Minibinder substitutions against a bacterial RHS repeat-associated core domain-containing protein

A tryptophan on one of the target's helices was the landmark of the binding site, with two binder helices resting against its broad ring. The target was a bacterial RHS repeat-associated core domain-containing protein, and the binder was a 79-residue minibinder. All structures and changes in binding described here were computed, and none was measured.

Target sequence: MGGINPFGYVSNPAKYIDPLGLCDTVTVFRVQGGVPPNASRLRITVDDFGNPHIQPGTLNVSIGDISHAEYFRSLRGGDAEIVSFDIPKWMADFIDESSIPQKFYNSNPLNQGGLAPKIVDITTPGKSYELPSIWGQWLEEVAIPGTGTIN

Starting binder sequence: SSDLEEMLRFFRRMMRRYFSRNGLAFSFSEDEDDEDELERELAAYFDEAIARALSAEERHFLQMALYFLLRFRRRRRAA

Modelled complex:
């Protein structure tokens, strides 16, 4: 389970309000894998150093809220996994402030030529984004080292 | 604060890539950790990139990113 640690100085400072931490962080979650034919691709891998690597392409993630990912993992069953890693809060804010609703996205003048993240209009609790590929690249670039986990 | 410093370094990398992709010289002071000066230098690079943008879509993205940068600083001052 990513990021659950009751002590303030351990490997995930974002979760424990670490006063020695130099910035606030937020956790990114993605449900991937699962049972064919509806298995989602393993778009995010975590290397031996705990760092995430994100394949190019449109990327669906939840930011700051695991409940959406847990719901979908329960629906997929089997070997579905939740991959997670932390990012600085300012990046989460940048994504949120740049995003627009998925509904009527193509006609929205704020879609920035398809570069605006989509807030996915879902029928379940939680908040999910569909990110254009460049945002996945930026998530990988700013990911806090060593914070990647797979559950 | 490290949040502002990290954000400014990210936008510096973004501008470096943008200018490099367009065959333009890019030079930031590397010897100064003055966040106000870095932000001012970044804003100037964003202004140049916006003036050079060849499509409305590229311009809108650059304007939105600059707006986020400037608004983030105002939030910190107000807090």
């Amino acid at each position: 389970m990513g990021g659950i640690n009751p002590f303030g100085y351990v490997s995930n400072p974002a979760k424990y309000i670490d006063p020695l931490g130099l910035c606030d962080t937020v956790t990114v979650f993605r449900v991937q894998g699962g049972v064919p034919p509806n298995a989602s691709r393993l778009r995010i891998t975590v290397d031996d150093f705990g760092n995430p690597h994100i394949q190019p392409g449109t990327l669906n993630v939840s930011i700051g809220d695991i409940s959406h990912a847990e719901y979908f993992r329960s629906l997929r069953g089997g070997d579905a996994e939740i991959v997670s890693f932390d990012i600085p809060k300012w990046m989460a804010d940048f994504i949120d402030e740049s995003s627009i609703p998925q509904k009527f996205y193509n006609s929205n003048p704020l879609n920035q030529g398809g570069l605006a993240p989509k807030i996915v209009d879902i029928t379940t609790p939680g908040k999910s984004y569909e990110l254009p590929s460049i945002w996945g690249q930026w998530l990988e670039e700013v990911a806090i080292p060593g914070t990647g986990t797979i559950n | 604060s490290s949040d502002l410093e990290e954000m400014l370094r990210f936008f510096r990398r973004m501008m470096r890539r943008y200018f490099s992709r367009n065959g333009l010289a890019f030079s930031f002071s590397e010897d100064e950790d003055d966040e106000d000066e870095l932000e001012r230098e970044l804003a100037a690079y964003f202004d140049e990139a916006i003036a050079r943008a060849l499509s409305a879509e590229e311009r809108h993205f650059l304007q939105m990113a600059l707006y986020f940068l400037l608004r983030f600083r105002r939030r910190r001052r107000a807090a």

That tryptophan, Trp90, formed an aromatic surface with the target's Phe94 and Trp138, flanked by its acidic Glu97 and Glu141 and a loop bearing Gln112 and Leu115. The binder faced the site with helices 1 and 4. Each candidate was made from the incumbent, the best design up to that point, and compared with it.

1. With p.Arg13His, p.Arg17Lys and p.Phe68Ile installed, the binder was predicted to be far inferior. On helix 1, Lys17 preserved a salt bridge to the target's Glu141, but His13 offered only a hydrogen bond in place of one. On helix 4, Phe68 had covered the target's Asp93, Phe94 and Glu97, whereas the smaller isoleucine reached only Phe94. The binder also shifted. Reduced charge pairing and reduced coverage may both have contributed.

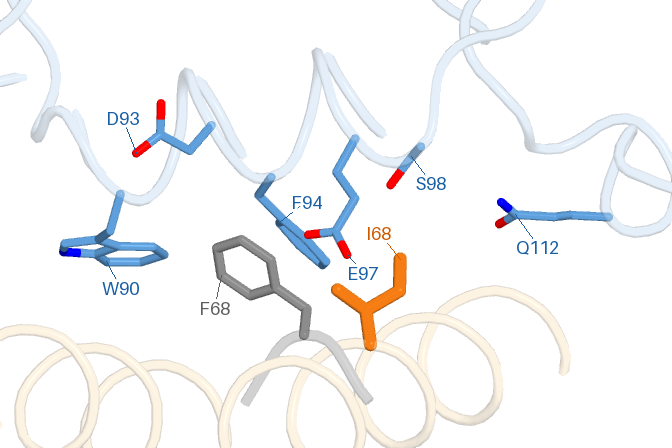
The site of p.Phe68Ile near target Asp93, Phe94 and Glu97, with the old side chain gray, the new one orange and target residues blue. Only one of the repeated predictions is pictured each time, with dashes for its possible hydrogen bonds; the text counts only contacts that most of the models share.

2. Owing to p.Asp3Gln, p.His60Tyr and p.Phe61Leu, the modelled complex weakened. On helix 4, His60 had only grazed the target, while Tyr60 lay against its Gln112, Leu115 and Trp135. Next door, Leu61 held the target's Trp138 but gave up Leu115, and Gln3 lost the aspartate's packing on target Cys23. As the binder shifted, its Phe72 also left target Trp90. These losses apparently outweighed anything the tyrosine added.

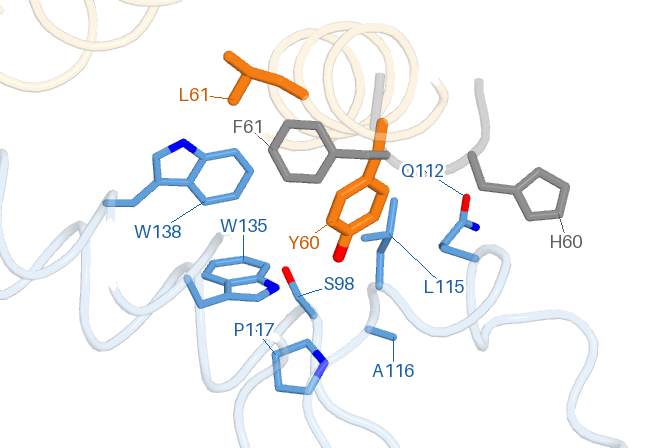
The sites of p.His60Tyr and p.Phe61Leu near target Gln112, Leu115, Trp135 and Trp138.

3. In comparison to the incumbent, the binder carrying p.Asp3Glu and p.Met7Lys showed a large loss of predicted affinity. Asp3 and Met7, early in helix 1, had rested on the target's Cys23 and Trp90 respectively. The candidate could not be placed reliably, so its new contacts were unknown. Lysine resembles methionine in length but ends in a charge, which may have been costly to shield from water here.

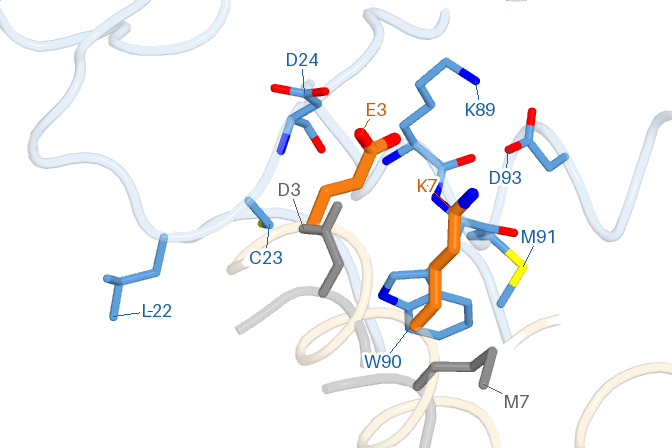
The sites of p.Asp3Glu and p.Met7Lys near target Cys23, Asp24 and Trp90.

4. With p.Arg13Val and p.Phe68Tyr installed, the binder was expected to be much poorer. Its position on the target was uncertain. Valine, short and uncharged, could not have reproduced the salt bridge from Arg13 to target Glu141. Tyrosine retained the ring at position 68 but added a hydroxyl, which would need room and a partner near the target's Asp93 and Glu97. Either substitution could have been responsible.

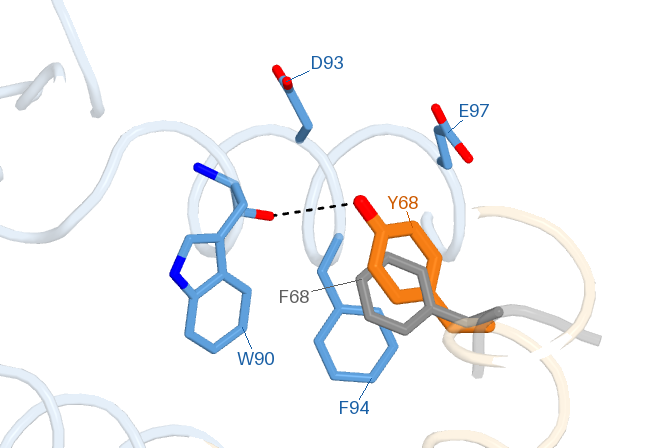
The site of p.Phe68Tyr near target Trp90, Asp93, Phe94 and Glu97.

5. Owing to p.Met7Lys and p.Met14Arg, the computed complex weakened sharply. These helix 1 methionines had each leaned on a target tryptophan, Met7 on Trp90 and Met14 on Trp138. No dependable arrangement emerged for the candidate. Although cations can pair favorably with aromatic rings, placing two charges on this hydrophobic face probably cost more than it returned.

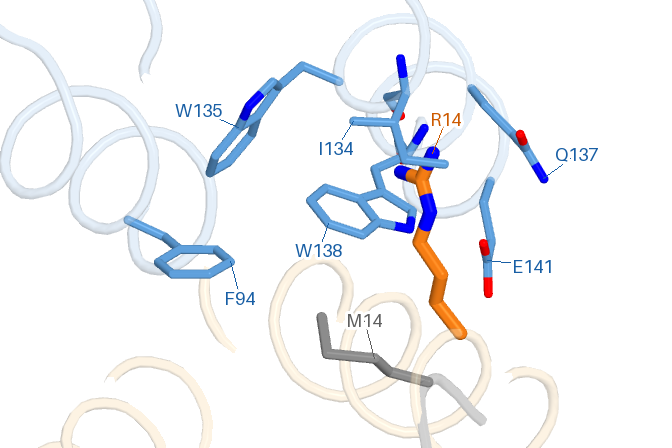
The site of p.Met14Arg near target Trp135, Trp138 and Glu141.

6. In comparison to the incumbent, the binder carrying p.Arg17Tyr, p.Met64Phe and p.Arg71Lys showed a steep fall in predicted affinity. Its placement was unresolved. Tyrosine removed the charge that Arg17 had paired with target Glu141, and lysine shortened the reach of position 71 toward target Glu97. The flexible Met64 had fitted among the target's Phe94, Ser98 and Gln112, where a rigid ring may have been crowded.

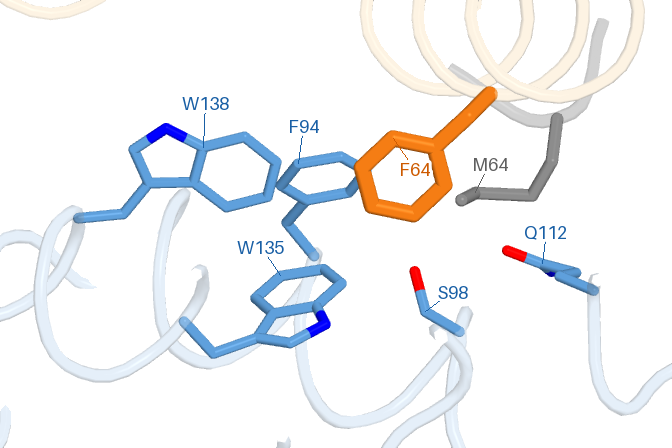
The site of p.Met64Phe near target Phe94, Ser98 and Gln112.

7. With p.Arg13Lys, p.Arg71Tyr and p.Arg75His installed, the binder was modelled as markedly inferior. Lys13 maintained the salt bridge to target Glu141, but both bridges from helix 4 to target Glu97 disappeared. Tyr71 instead lay against the target's Phe94 and Glu97, His75 made no lasting contact, and the binder moved. Aromatic packing seemed a poor exchange for positive charge beside this glutamate.

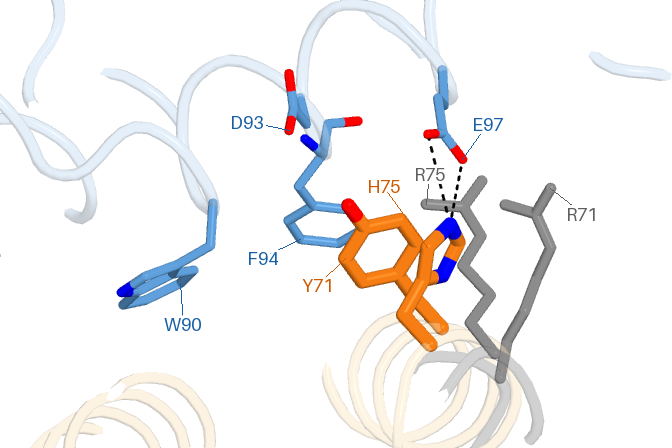
The sites of p.Arg71Tyr and p.Arg75His near target Phe94 and Glu97.

8. Owing to p.Leu4Met and p.His60Tyr, the modelled complex strengthened greatly. Position 4 had no sustained target contact before or after. Tyr60 reached well beyond the histidine, settling against the target's Gln112, Leu115, Trp135 and Trp138 and hydrogen bonding to the backbone of Leu115. The binder shifted, and its Tyr18 gained a hydrogen bond to target Trp138. The tyrosine was the likelier cause, though it was never tested alone. Unlike in candidate 2, it was accompanied by the original Asp3 and Phe61, and its backbone hydrogen bond formed. Both substitutions passed into the new incumbent.

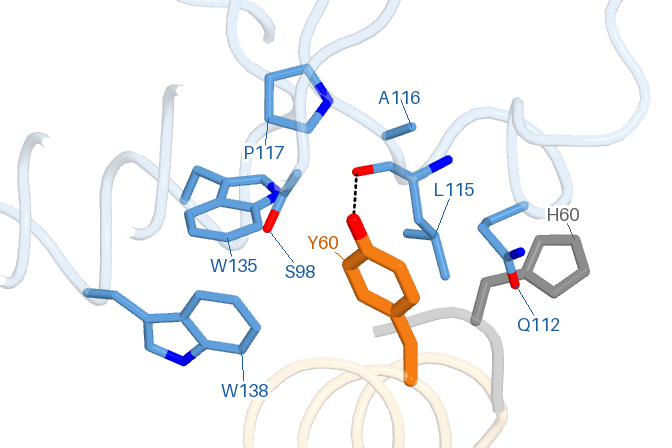
The site of p.His60Tyr near target Gln112, Leu115, Trp135 and Trp138.

9. In comparison to the new incumbent, the binder carrying p.Asp3Glu and p.Met7Lys showed a large drop in expected affinity. Asp3 had by then been touching target Trp90 and hydrogen bonding to the backbone of target Asp24, despite their like charges, while Met7 still lay on Trp90. As in candidate 3, no reliable placement was found. The added contacts of Tyr60 apparently could not compensate for disturbing this end of helix 1.

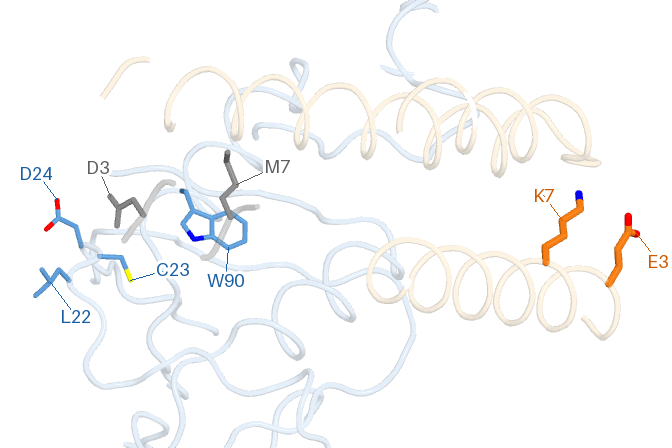
The sites of p.Asp3Glu and p.Met7Lys near target Leu22, Cys23, Asp24 and Trp90.

10. With p.Arg13Trp, p.Phe68Tyr and p.Arg75Lys installed, the binder was predicted to be far weaker. Its contacts could not be established. Tryptophan put neutral bulk where Arg13 had paired with target Glu141, and Lys75 offered target Glu97 a shorter cation. As in candidate 4, the extra hydroxyl at position 68 came together with a loss of charge at 13, leaving their effects inseparable.

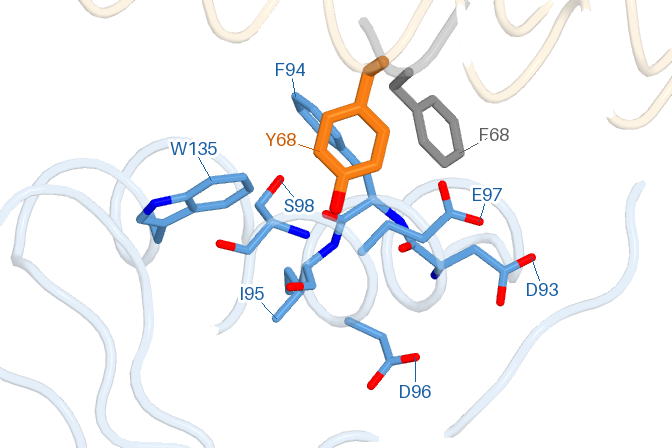
The site of p.Phe68Tyr near target Asp93, Phe94, Glu97 and Ser98.

11. Owing to p.Phe10Leu, p.Arg13Thr and p.Arg75Lys, the computed complex weakened severely. Phe10 had sat at the center of the helix 1 interface, among the target's Trp90, Met91, Trp138, Glu141 and Val142. The model gave no trustworthy position for the candidate. Leucine may have underfilled that hollow, while threonine removed a charge facing target Glu141 and lysine altered one facing target Glu97.

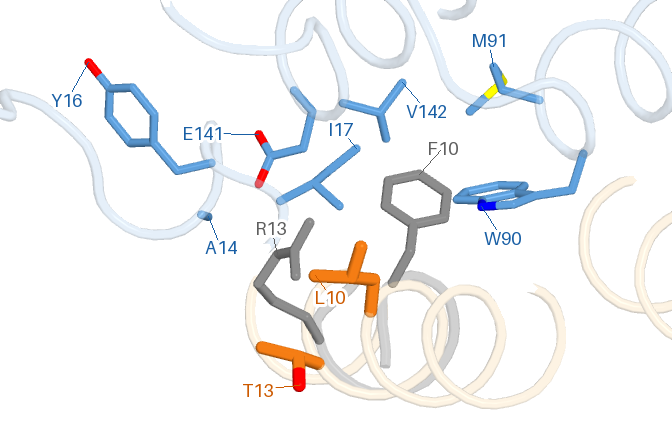
The sites of p.Phe10Leu and p.Arg13Thr near target Trp90, Met91, Glu141 and Val142.

12. In comparison to the incumbent, the binder carrying p.Asp3Arg and p.Phe11Ala showed a major loss of predicted affinity. Arginine might have relieved the repulsion between Asp3 and target Asp24, but it could also have broken the hydrogen bond to that residue's backbone. Alanine removed the ring that Phe11 had laid on target Phe94. With the candidate's placement uncertain, neither explanation could be checked.

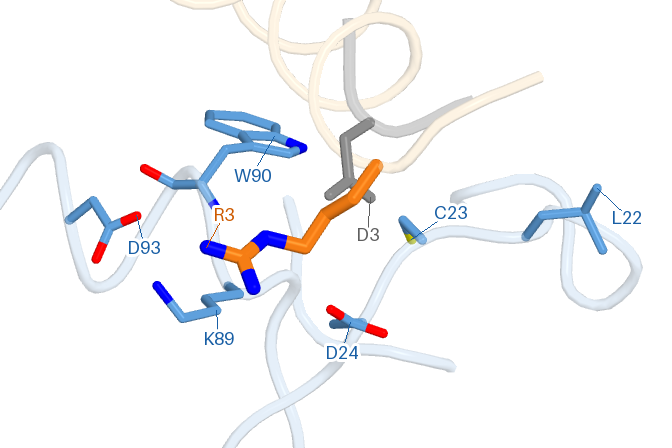
The site of p.Asp3Arg near target Cys23, Asp24, Lys89 and Trp90.

13. With p.Ser2Ala, p.Ala53Arg and p.Met64Gln installed, the binder was predicted to be superior. Position 2 only brushed the target in either form, and position 53, on helix 3, had no persistent contact with it. Gln64 preserved the methionine's packing on target Phe94 and turned a simple contact with target Ser98 into a hydrogen bond. A flexible chain with a polar tip plausibly suited this mixed surface, although the other substitutions may have helped. All three were carried forward in the new incumbent.

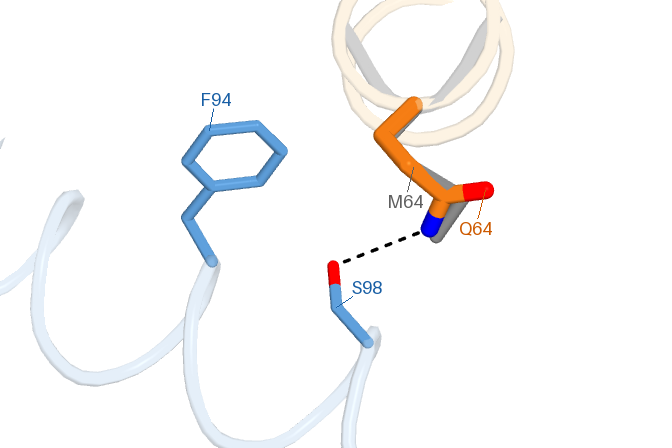
The site of p.Met64Gln near target Phe94 and Ser98.

14. Owing to p.Phe68Asp and p.Arg71Lys, the modelled complex weakened drastically. No convincing bound arrangement was obtained. Aspartate removed the ring covering target Phe94 and would have set a negative charge near the target's Asp93 and Glu97, inviting repulsion. That looked more damaging than exchanging one cation for another opposite Glu97, but the two were not separated.

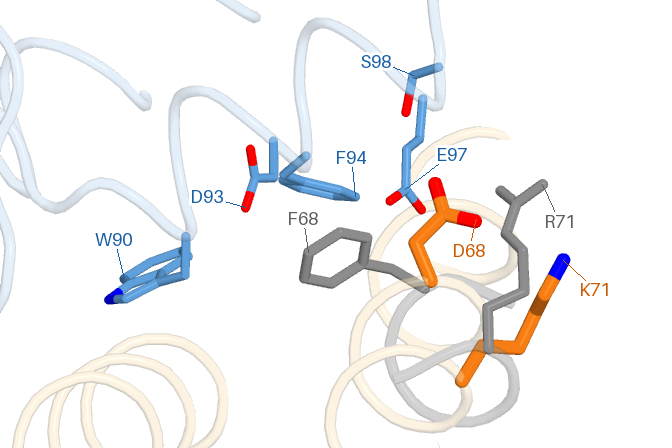
The sites of p.Phe68Asp and p.Arg71Lys near target Asp93, Phe94 and Glu97.

15. In comparison to the incumbent, the binder carrying p.Ala2Pro, p.Met7Leu and p.Glu32Phe showed a loss of computed affinity. Pro2 still skimmed target Cys23, Leu7 still lay on target Trp90, and loop position 32 stayed out of regular contact. Elsewhere, the binder's Phe11 left target Phe94 and its Gln63 lost a hydrogen bond to target Gln112, while its Arg13 and Phe72 gained interactions. The contacts did not clearly explain the decline.

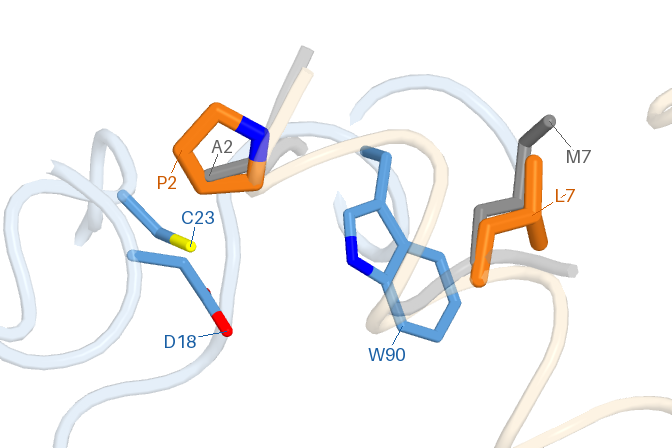
The sites of p.Ala2Pro and p.Met7Leu near target Cys23 and Trp90.

16. With p.Glu6Phe, p.Tyr18Met and p.Phe61Tyr installed, the binder was expected to be greatly inferior. Phe6 retained the glutamate's contacts with target Pro88 and Trp90 and added Leu20, Leu22 and Val142, while Tyr61 added target Ile134. However, Met18 could not supply the hydrogen bond to target Trp138, and the binder's Tyr60 lost its bond to the backbone of target Leu115. Broader packing apparently did not repay those polar interactions.

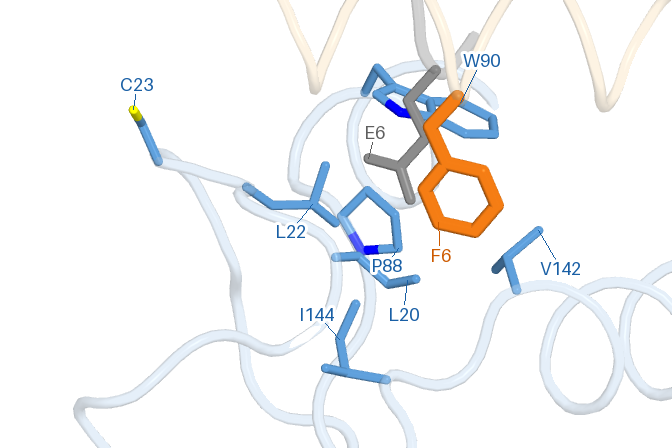
The site of p.Glu6Phe near target Leu20, Leu22, Pro88, Trp90 and Val142.

17. Owing to p.Glu6Asp, p.Phe10Leu and p.Phe11Ile, the predicted complex weakened substantially. Each put a smaller side chain on helix 1. Asp6 left target Pro88 and scarcely reached Trp90, Leu10 no longer touched target Met91, and Ile11 lost target Phe94. On helix 4, Tyr60 slipped off target Trp138 and Gln63 lost its hydrogen bond to target Gln112. The smaller residues probably left the aromatic surface poorly filled.

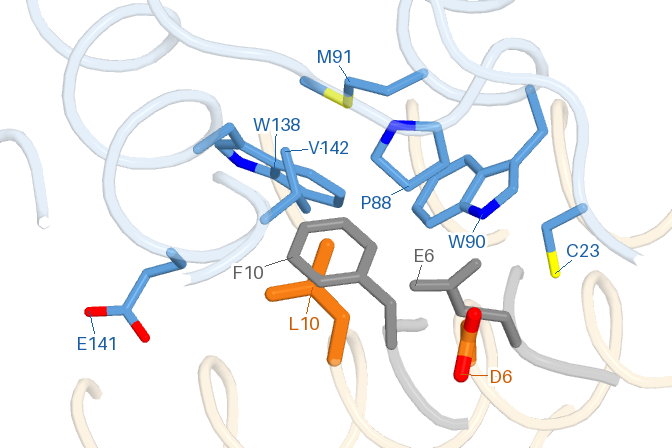
The sites of p.Phe10Leu and p.Glu6Asp near target Pro88, Trp90, Met91 and Trp138.

Candidate 13 was the best design overall, carrying p.Ser2Ala, p.Leu4Met, p.Ala53Arg, p.His60Tyr and p.Met64Gln. Its interface was modelled with confidence, and it was predicted to bind far better than the starting design.

Final binder sequence: SADMEEMLRFFRRMMRRYFSRNGLAFSFSEDEDDEDELERELAAYFDEAIARRLSAEERYFLQQALYFLLRFRRRRRAA

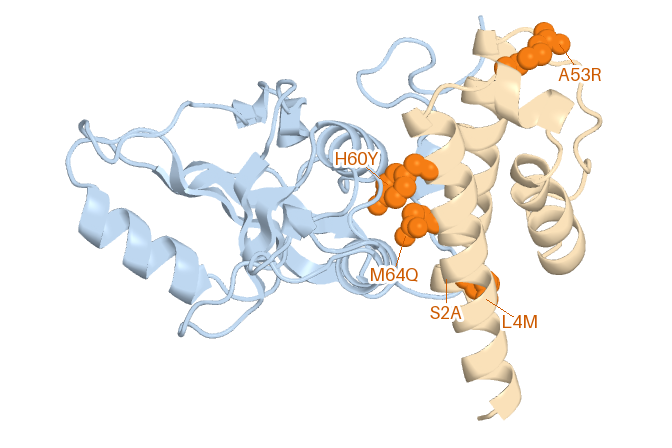
The whole final complex, with the target pale blue, the binder pale orange and side chains differing from the start as orange spheres.

Because substitutions always came in groups, the preferences at single positions remained inferences. The predictions favored large hydrophobic side chains over the target's aromatic surface: binder Met7 on Trp90, Phe10 between Trp90 and Trp138, Phe11 and Phe68 on Phe94, and Phe61 on Trp138. They also favored positive charge at the acidic flanks, with binder Arg13 and Arg17 facing Glu141 and binder Arg71 and Arg75 facing Glu97.

Both predicted gains included a residue that combined packing with a hydrogen bond. Binder Tyr60 lay against the target's Trp135 and Trp138 while bonding to its Leu115 backbone, and binder Gln64 touched the target's Phe94 while bonding to its Ser98. The predictions favored keeping these, along with the hydrogen bonds from binder Asp3, Tyr18 and Gln63. They argued against shrinking the interface phenylalanines, putting charge at binder positions 7, 14 or 68, removing the cations opposite the target's glutamates, or adding bulk at the expense of hydrogen bonds.